Mycoredoxin poses a mixed chemical problem at this site. Aromatic side chains sit beside the cysteines of its redox motif, while the neighboring loops present polar side chains and backbone groups. A binder has to cover the rings and also replace the hydrogen bonds that those polar groups would otherwise make with water. The binder here is a nanobody. All structures and binding effects described are computed, and none has been measured at the bench.

The target sequence is: MSIASIDTYTPAAGSVTMFSTGWCGYCKRLKSQLDAQGIAYTEVNIEEVDGTAELVASVNGGNQTVPTLIFPDGSTATNPSAREVSERIG

The starting nanobody is: EVQLVESGGGVVQPGGSLRLSCAASGFTFRILPEYWYRQAAGIERELIASISEDGSTNYADSVKGRFTISRDNSENTMYLQMNSLRAEDTGLYYCVKIYEDIGPGPGFTYVWGQGTLVTVSS

A model of the two together, with the target as the first chain:
């Protein structure tokens, strides 16, 4: 078993990784805002990628909550504002 | 206080039927996807049935044609009708619903029930 870990999904500087689902309205809104600001992101659908729902739970107190982001420094945020994302990647 | 409680599990012979229920409390009235998973001993949980916001259903190949997911939004209850049960269907069955957290840092969270045991044995 490989350990699904923050390191595996830690993005390059200037971008974020977003854990999402296809039905998640908060995820869709955040993506739209990041697109408008030209902020790069990699979307990982936790219903499609094995181990990622568990990873998301590990940073949310046991809860599989979307959206959850990983920043280049390895830190995470649950449903951050686009402003918070911009500040933390920059 | 958000809770899911499964019921309807039990011991049944091969070829038999069971109907599982999932009673939800503390959820908003928003219609979101709902799921049934199962877990056999020593194996990872398997998604076996889902029903989307618009009522579309999907099933794992292993249960397709034998199991039917449904929901009653007025009773905040989800069901799994299991027909033509086989020994390999033995396991712990979990319902899963989506909770919309509208507090600080809003998001969507999967909530799992405690599971109800189904044993198919001859």
């Amino acid at each position: 078993m490989s350990i699904a870990s923050i390191d595996t999904y830690t993005p390059a500087a200037g971008s974020v990784t977003m854990f999402s689902t296809g039905w998640c309205g908060y995820c869709k809104r955040l993506k739209s805002q990041l697109d408008a600001q030209g902020i790069a992101y990699t979307e990982v659908n936790i219903e499609e990628v094995d181990g990622t729902a568990e990873l998301v739970a590990s940073v949310n107190g046991g809860n599989q909550t979307v959206p959850t982001l990983i920043f280049p420094d390895g830190s995470t945020a649950t449903n951050p504002s686009a402003r918070e994302v911009s500040e933390r990647i920059g | 206080e958000v809770q899911l409680v499964e019921s309807g599990g039990g011991v049944v012979q091969p070829g038999g039927s069971l109907r599982l229920s999932c009673a939800a409390s503390g959820f908003t009235f928003r219609i979101l996807p709902e799921y049934w998973y199962r877990q056999a001993a020593g194996i990872e949980r398997e998604l076996i049935a889902s029903i989307s916001e618009d009522g579309s259903t999907n099933y794992a190949d292993s249960v397709k044609g034998r199991f039917t997911i449904s929901r009653d939004n007025s009773e905040n209850t989800m069901y799994l009708q299991m027909n033509s049960l086989r020994a390999e269907d033995t396991g712990l069955y979990y319902c899963v619903k989506i909770y919309e957290d509208i507090g600080p840092g809003p998001g969507f969270t999967y909530v799992w029930g405690q599971g109800t045991l189904v044993t198919v044995s001859s």

Numbering runs sequentially along each chain and follows no antibody scheme. The nanobody engages mostly through CDR3, where F108 and Y110 form main-chain hydrogen bonds with target V66 and Q64, respectively. Their side chains gather around target W23 together with binder P33, Y35 and I98, while binder E100, P106 and F108 lie against target Y26. Every mutation is made in the nanobody, on the current lead, which at first is this starting design.

Provided P33→Y is present, the binder's hold on the target is predicted to loosen. The CDR1 proline rests against target W23, offering the indole a small, rigid, nonpolar surface. Tyrosine is much larger and also frees a backbone that proline restrains. Either change could be responsible, and the variant has no reliable bound geometry to tell them apart.

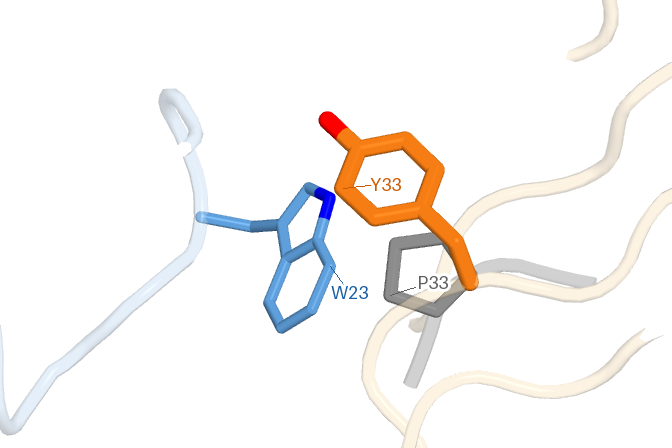
P33→Y is laid onto the earlier design's pose beside target W23, with the old side chain in gray, the new one in orange and the target residue in blue. Here and below, any dashes link polar atoms that lie close in one sampled model; the discussion ignores those that don't recur across predictions.

Carrying I98→Y, the modelled complex appears less stable than the current lead. I98, near the base of CDR3, puts an aliphatic surface against target W23. A tyrosine can in principle stack with an indole, but this design settles into no convincing pose, so the longer, flatter side chain probably fits the space poorly.

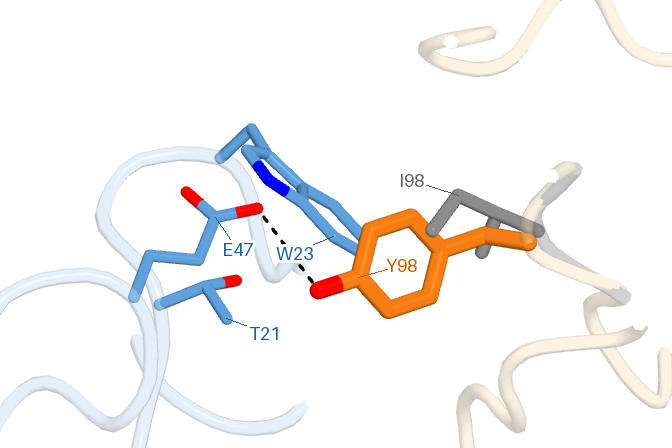
I98→Y is shown with target T21, W23 and E47.

For F108→M, the computed result is a loss of binding relative to the current lead. The phenylalanine, in CDR3, lies against target W23, C24 and Y26 while its backbone pairs with target V66. Methionine keeps the hydrophobic character, yet the binder's placement becomes uncertain. I read this as a need for a broad, rigid ring, which a flexible thioether imitates badly.

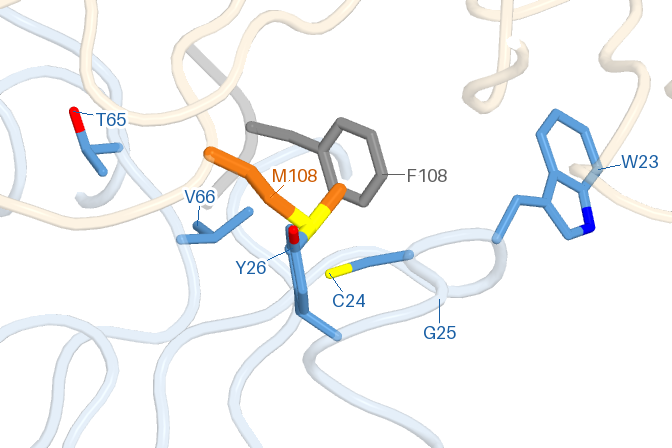
F108→M is shown among target W23, C24, G25, Y26, T65 and V66.

The predicted interface after G107→D is plausibly less stable. This CDR3 glycine only grazes target Y26, V66 and N79, but it sits immediately before binder F108. Aspartate would bring a charge close to the target surface, where shedding water is costly, and might disturb the adjacent backbone pairing. No dependable pose is available to check that.

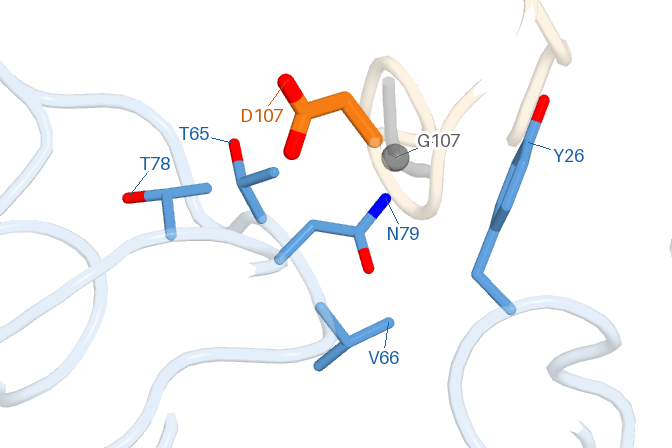
G107→D is laid onto the earlier design's pose, with target Y26, T65, V66, T78 and N79.

Following E53→D, predicted binding is essentially unaltered. The CDR2 glutamate just brushes target W23, and the shorter aspartate keeps the charge but makes no persistent contact. That marginal touch seems to contribute little. With nothing gained, the current lead keeps E53.

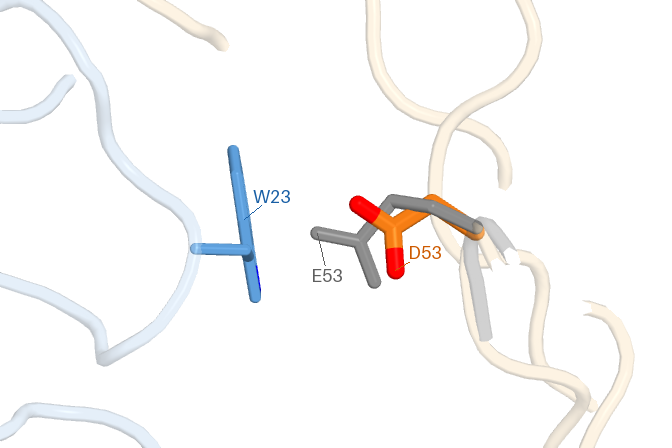
E53→D is shown with target W23.

In simulations of the complex, the Y110→V design is predicted to bind less favorably than the current lead. Y110, in CDR3, lies against target W23, I46, E47 and Q64 and hydrogen-bonds to E47. A short, branched valine could hardly span that surface and has no hydroxyl to offer, which may be why the model finds no clear binding mode.

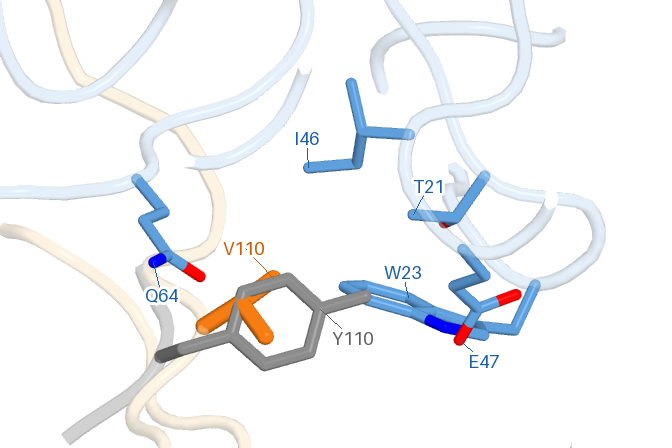
Y110→V is shown with target T21, W23, I46, E47 and Q64.

With Y110→L in place, the binder's grip is expected to weaken. Leucine reaches farther than valine and would be a reasonable partner for target W23 and I46, but the complex is again poorly defined. Aliphatic bulk apparently cannot replace a ring that covers those residues and also presents a hydrogen-bond donor to target E47.

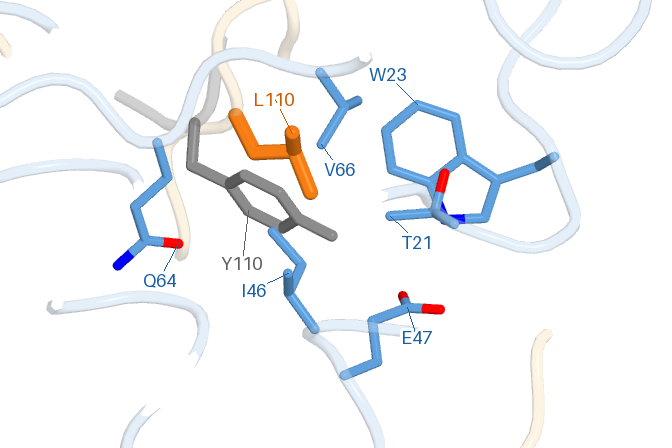
Y110→L is shown with target T21, W23, I46, E47, Q64 and V66.

The complex carrying Y110→H is computed to be less stable than the current lead. Histidine is aromatic and can donate a hydrogen bond, so it shares some of tyrosine's chemistry, yet it yields no trustworthy pose. Its ring is smaller and more polar, and its donor probably falls short of where the hydroxyl meets target E47.

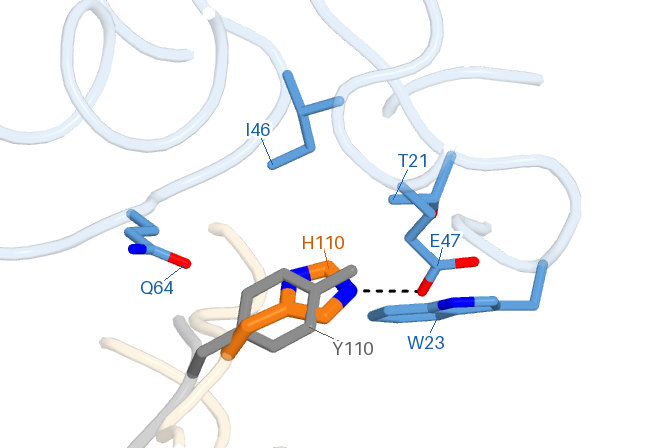
Y110→H is shown with target T21, W23, I46, E47 and Q64.

For G105→H, the prediction is a gain in binding over the current lead. The CDR3 glycine makes only glancing contact with target N79, and histidine extends that light touch to target T78. A polar ring suits these polar neighbors, and replacing glycine may also restrain the loop, although such faint contacts do not settle the cause. H105 is carried forward.

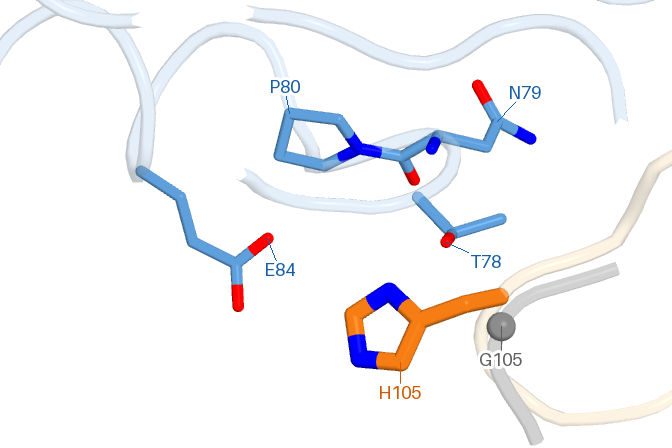
G105→H is shown with target T78, N79, P80 and E84.

After T109→Q, the modelled interface is plausibly far less stable than that of the current lead. T109 lies between binder F108 and Y110, resting on target N63 and hydrogen-bonding to target T65. With glutamine, the binder cannot be placed reliably. Threonine's β-branch favors an extended backbone and holds its hydroxyl close to the main chain, whereas glutamine's amide probably overshoots that partner.

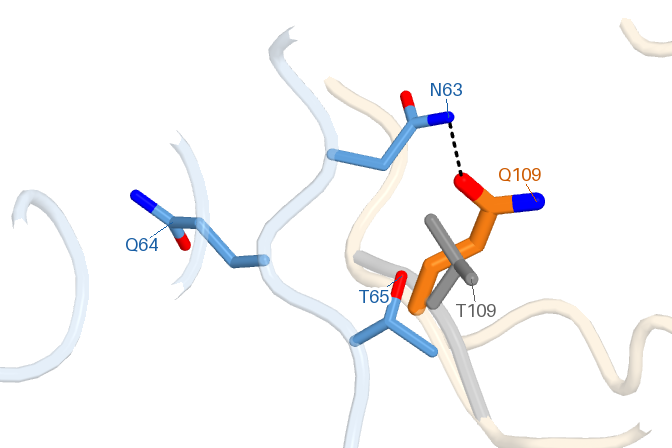
T109→Q is shown with target N63, Q64 and T65.

Once P33→M is introduced, the hold on the target is predicted to loosen greatly. Methionine is nonpolar and more adaptable than tyrosine, but proline's contact with target W23 again gives way to an ill-defined complex. Both substitutions are consistent with a position that needs proline's compactness, its backbone constraint, or both.

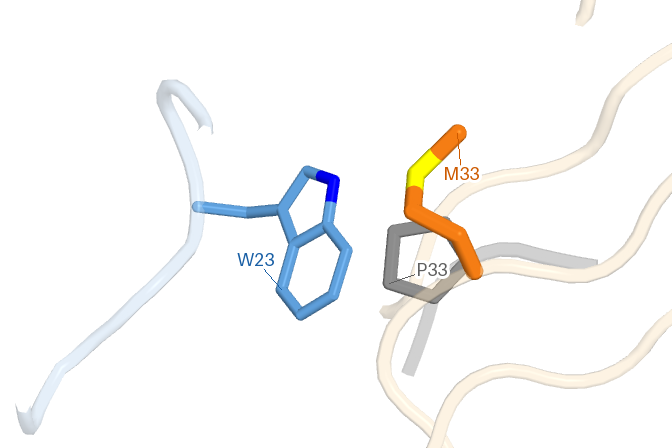
P33→M is laid onto the earlier design's pose beside target W23.

Carrying E34→M, the complex appears much less stable in the model than the current lead. E34, in CDR1, has no lasting contact with the target, and the variant has no reliable pose, so contacts do not explain the loss. Since it lies between binder P33 and Y35, which both meet target W23, an indirect effect on their positioning is possible.

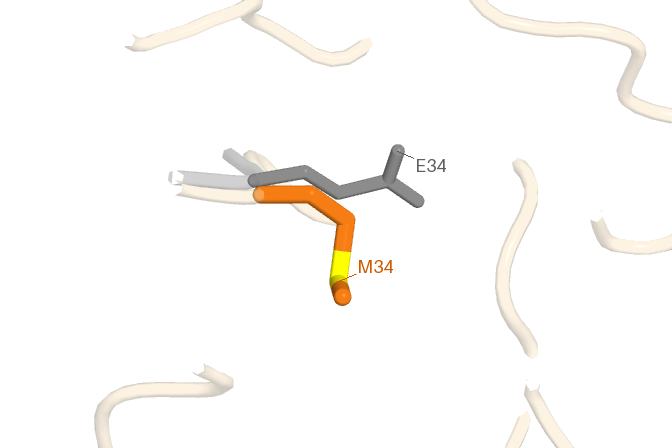
E34→M is laid onto the earlier design's pose, with no target residue close enough to be drawn.

The computed result for E100→W is a large loss of binding relative to the current lead. The CDR3 glutamate lies along target Y26 and hydrogen-bonds to it, a carboxylate being a good acceptor for a phenolic hydroxyl. Tryptophan leaves the bound arrangement unresolved. It removes the acceptor and adds considerable bulk, and any aromatic contact it offers seems not to compensate.

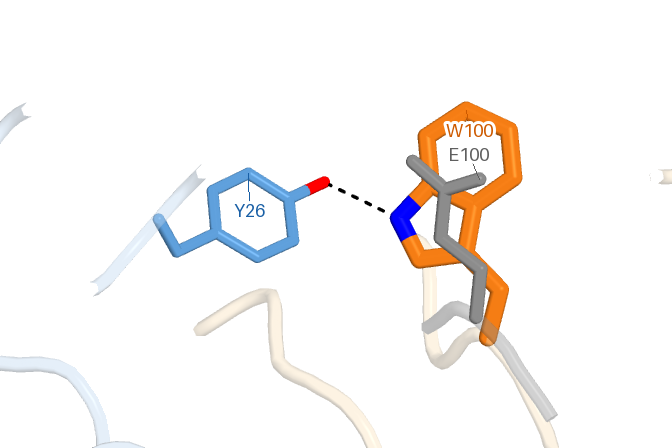
E100→W is shown with target Y26.

The predicted interface after Y99→K is plausibly more stable. Neither the tyrosine nor the lysine at this CDR3 position touches the target consistently, so the contacts give no explanation. The mutation may act within the nanobody, perhaps by helping the loop present its neighbors I98 and E100. K99 joins H105 in the current lead.

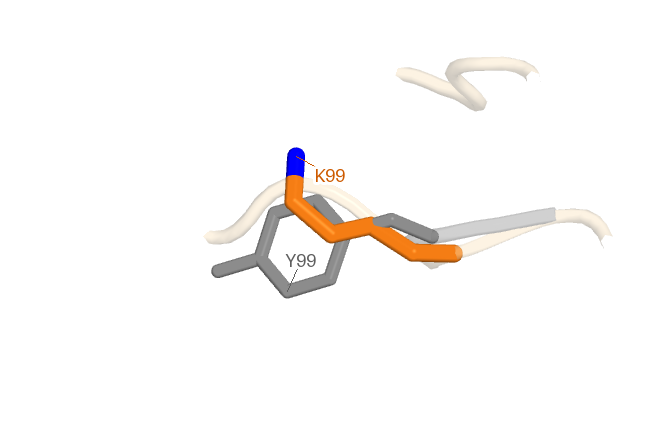
Y99→K is shown, with no target residue near enough to be drawn.

Following F108→V, predicted binding is sharply reduced. Valine is probably too short to bridge target W23, C24 and Y26 as the phenyl ring does. Its backbone could in principle still pair with target V66, but no credible pose emerges. Taken with the methionine design, this suggests that hydrophobicity is insufficient without the ring's size and shape.

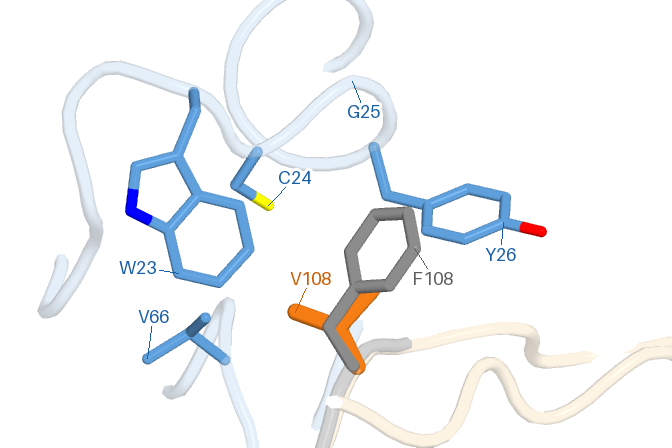
F108→V is shown with target W23, C24, G25, Y26 and V66.

In simulations, the I98→E design is predicted to bind far less favorably than the current lead. The mutation swaps a hydrocarbon contact with target W23 for a carboxylate, and the pose becomes uncertain. Burying that charge would be costly, and nearby target E47 may repel it. Since tyrosine also loses here, the position seems to prefer a compact, nonpolar side chain.

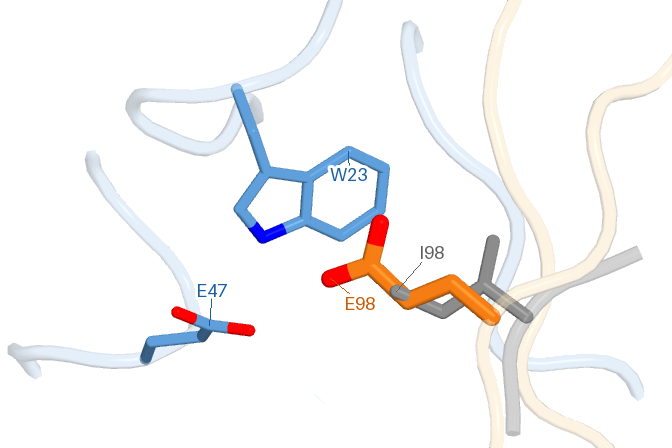
I98→E is laid onto the earlier design's pose, with target W23 and E47.

Provided G107→A is present, the binder's hold is expected to tighten. In the current lead, the glycine skims target Y26, V66 and P67; alanine keeps those light contacts and also reaches target T65 and T78. The methyl may fill a small gap or stiffen the loop, without the size and charge that aspartate brings to this position. A107 is kept alongside K99 and H105.

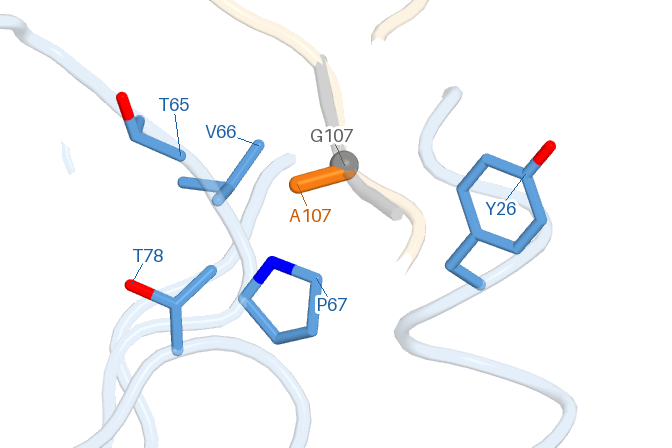
G107→A is shown with target Y26, T65, V66, P67 and T78.

Carrying Y110→K, the modelled complex appears far less stable than the current lead. Lysine preserves the main-chain hydrogen bond to target Q64 and forms a salt bridge with target E47, but the ring's packing against target W23, I46, E47 and Q64 disappears. The charge pair apparently cannot repay that loss, in keeping with the other substitutions here. Y110 stays.

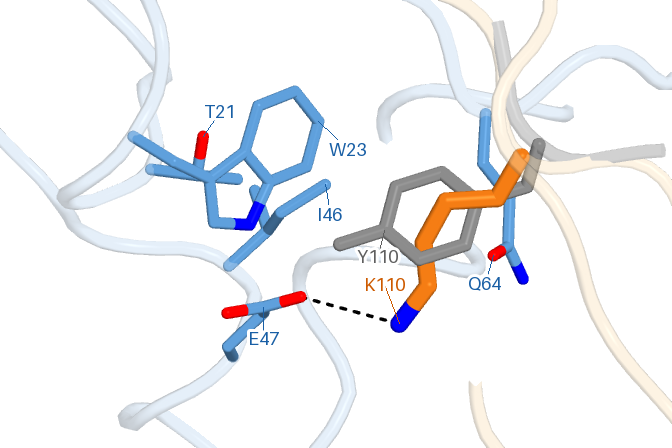
Y110→K is shown with target T21, W23, I46, E47 and Q64.

The best design of the series is Y99→K/G105→H/G107→A, which is predicted to bind far better than the starting nanobody.

Its sequence is: EVQLVESGGGVVQPGGSLRLSCAASGFTFRILPEYWYRQAAGIERELIASISEDGSTNYADSVKGRFTISRDNSENTMYLQMNSLRAEDTGLYYCVKIKEDIGPHPAFTYVWGQGTLVTVSS

Its interface is modelled with confidence and retains the starting contacts. In this complex, binder H105 also hydrogen-bonds to the backbone of target N79, and binder E44, in the framework, rests against target M1.

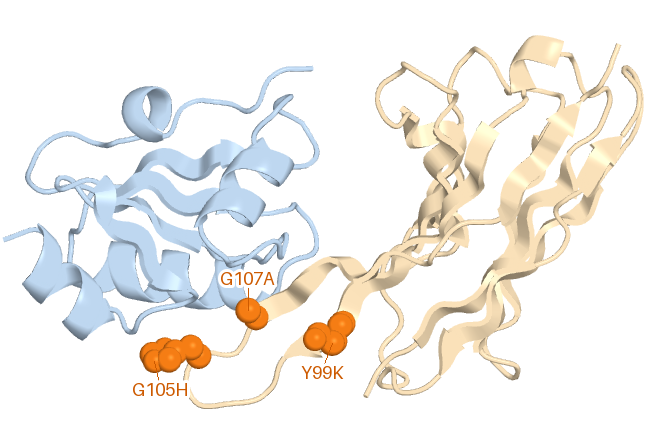
The whole final complex is shown with the target in pale blue, the binder in pale orange and the side chains of Y99→K/G105→H/G107→A as orange spheres.

What the predictions favor against mycoredoxin is a CDR3 that pairs its backbone with target Q64 and V66 while fitting closely around target W23 and Y26. Binder positions 108 to 110 form the core: a phenyl ring across the target's aromatic patch, a threonine with a short reach to target T65, and a tyrosine that combines broad packing with a hydrogen bond to target E47. Around them, the models prefer compact nonpolar residues at binder 33 and 98 against target W23, and glutamate at 100 against target Y26. Binder Y35 and W112 add hydrogen bonds, though no design tests them.

The predicted gains come at binder positions with little or no initial contact: alanine at 107, histidine at 105 and, for reasons the interface does not reveal, lysine at 99. The models disfavor replacing the core aromatics with smaller or more flexible side chains, even for a salt bridge, as well as enlarging 33, 98, 100 or 109 and placing a carboxylate at 98 or 107. They also favor keeping binder E34, a reminder that a residue without steady target contact is not necessarily free to change.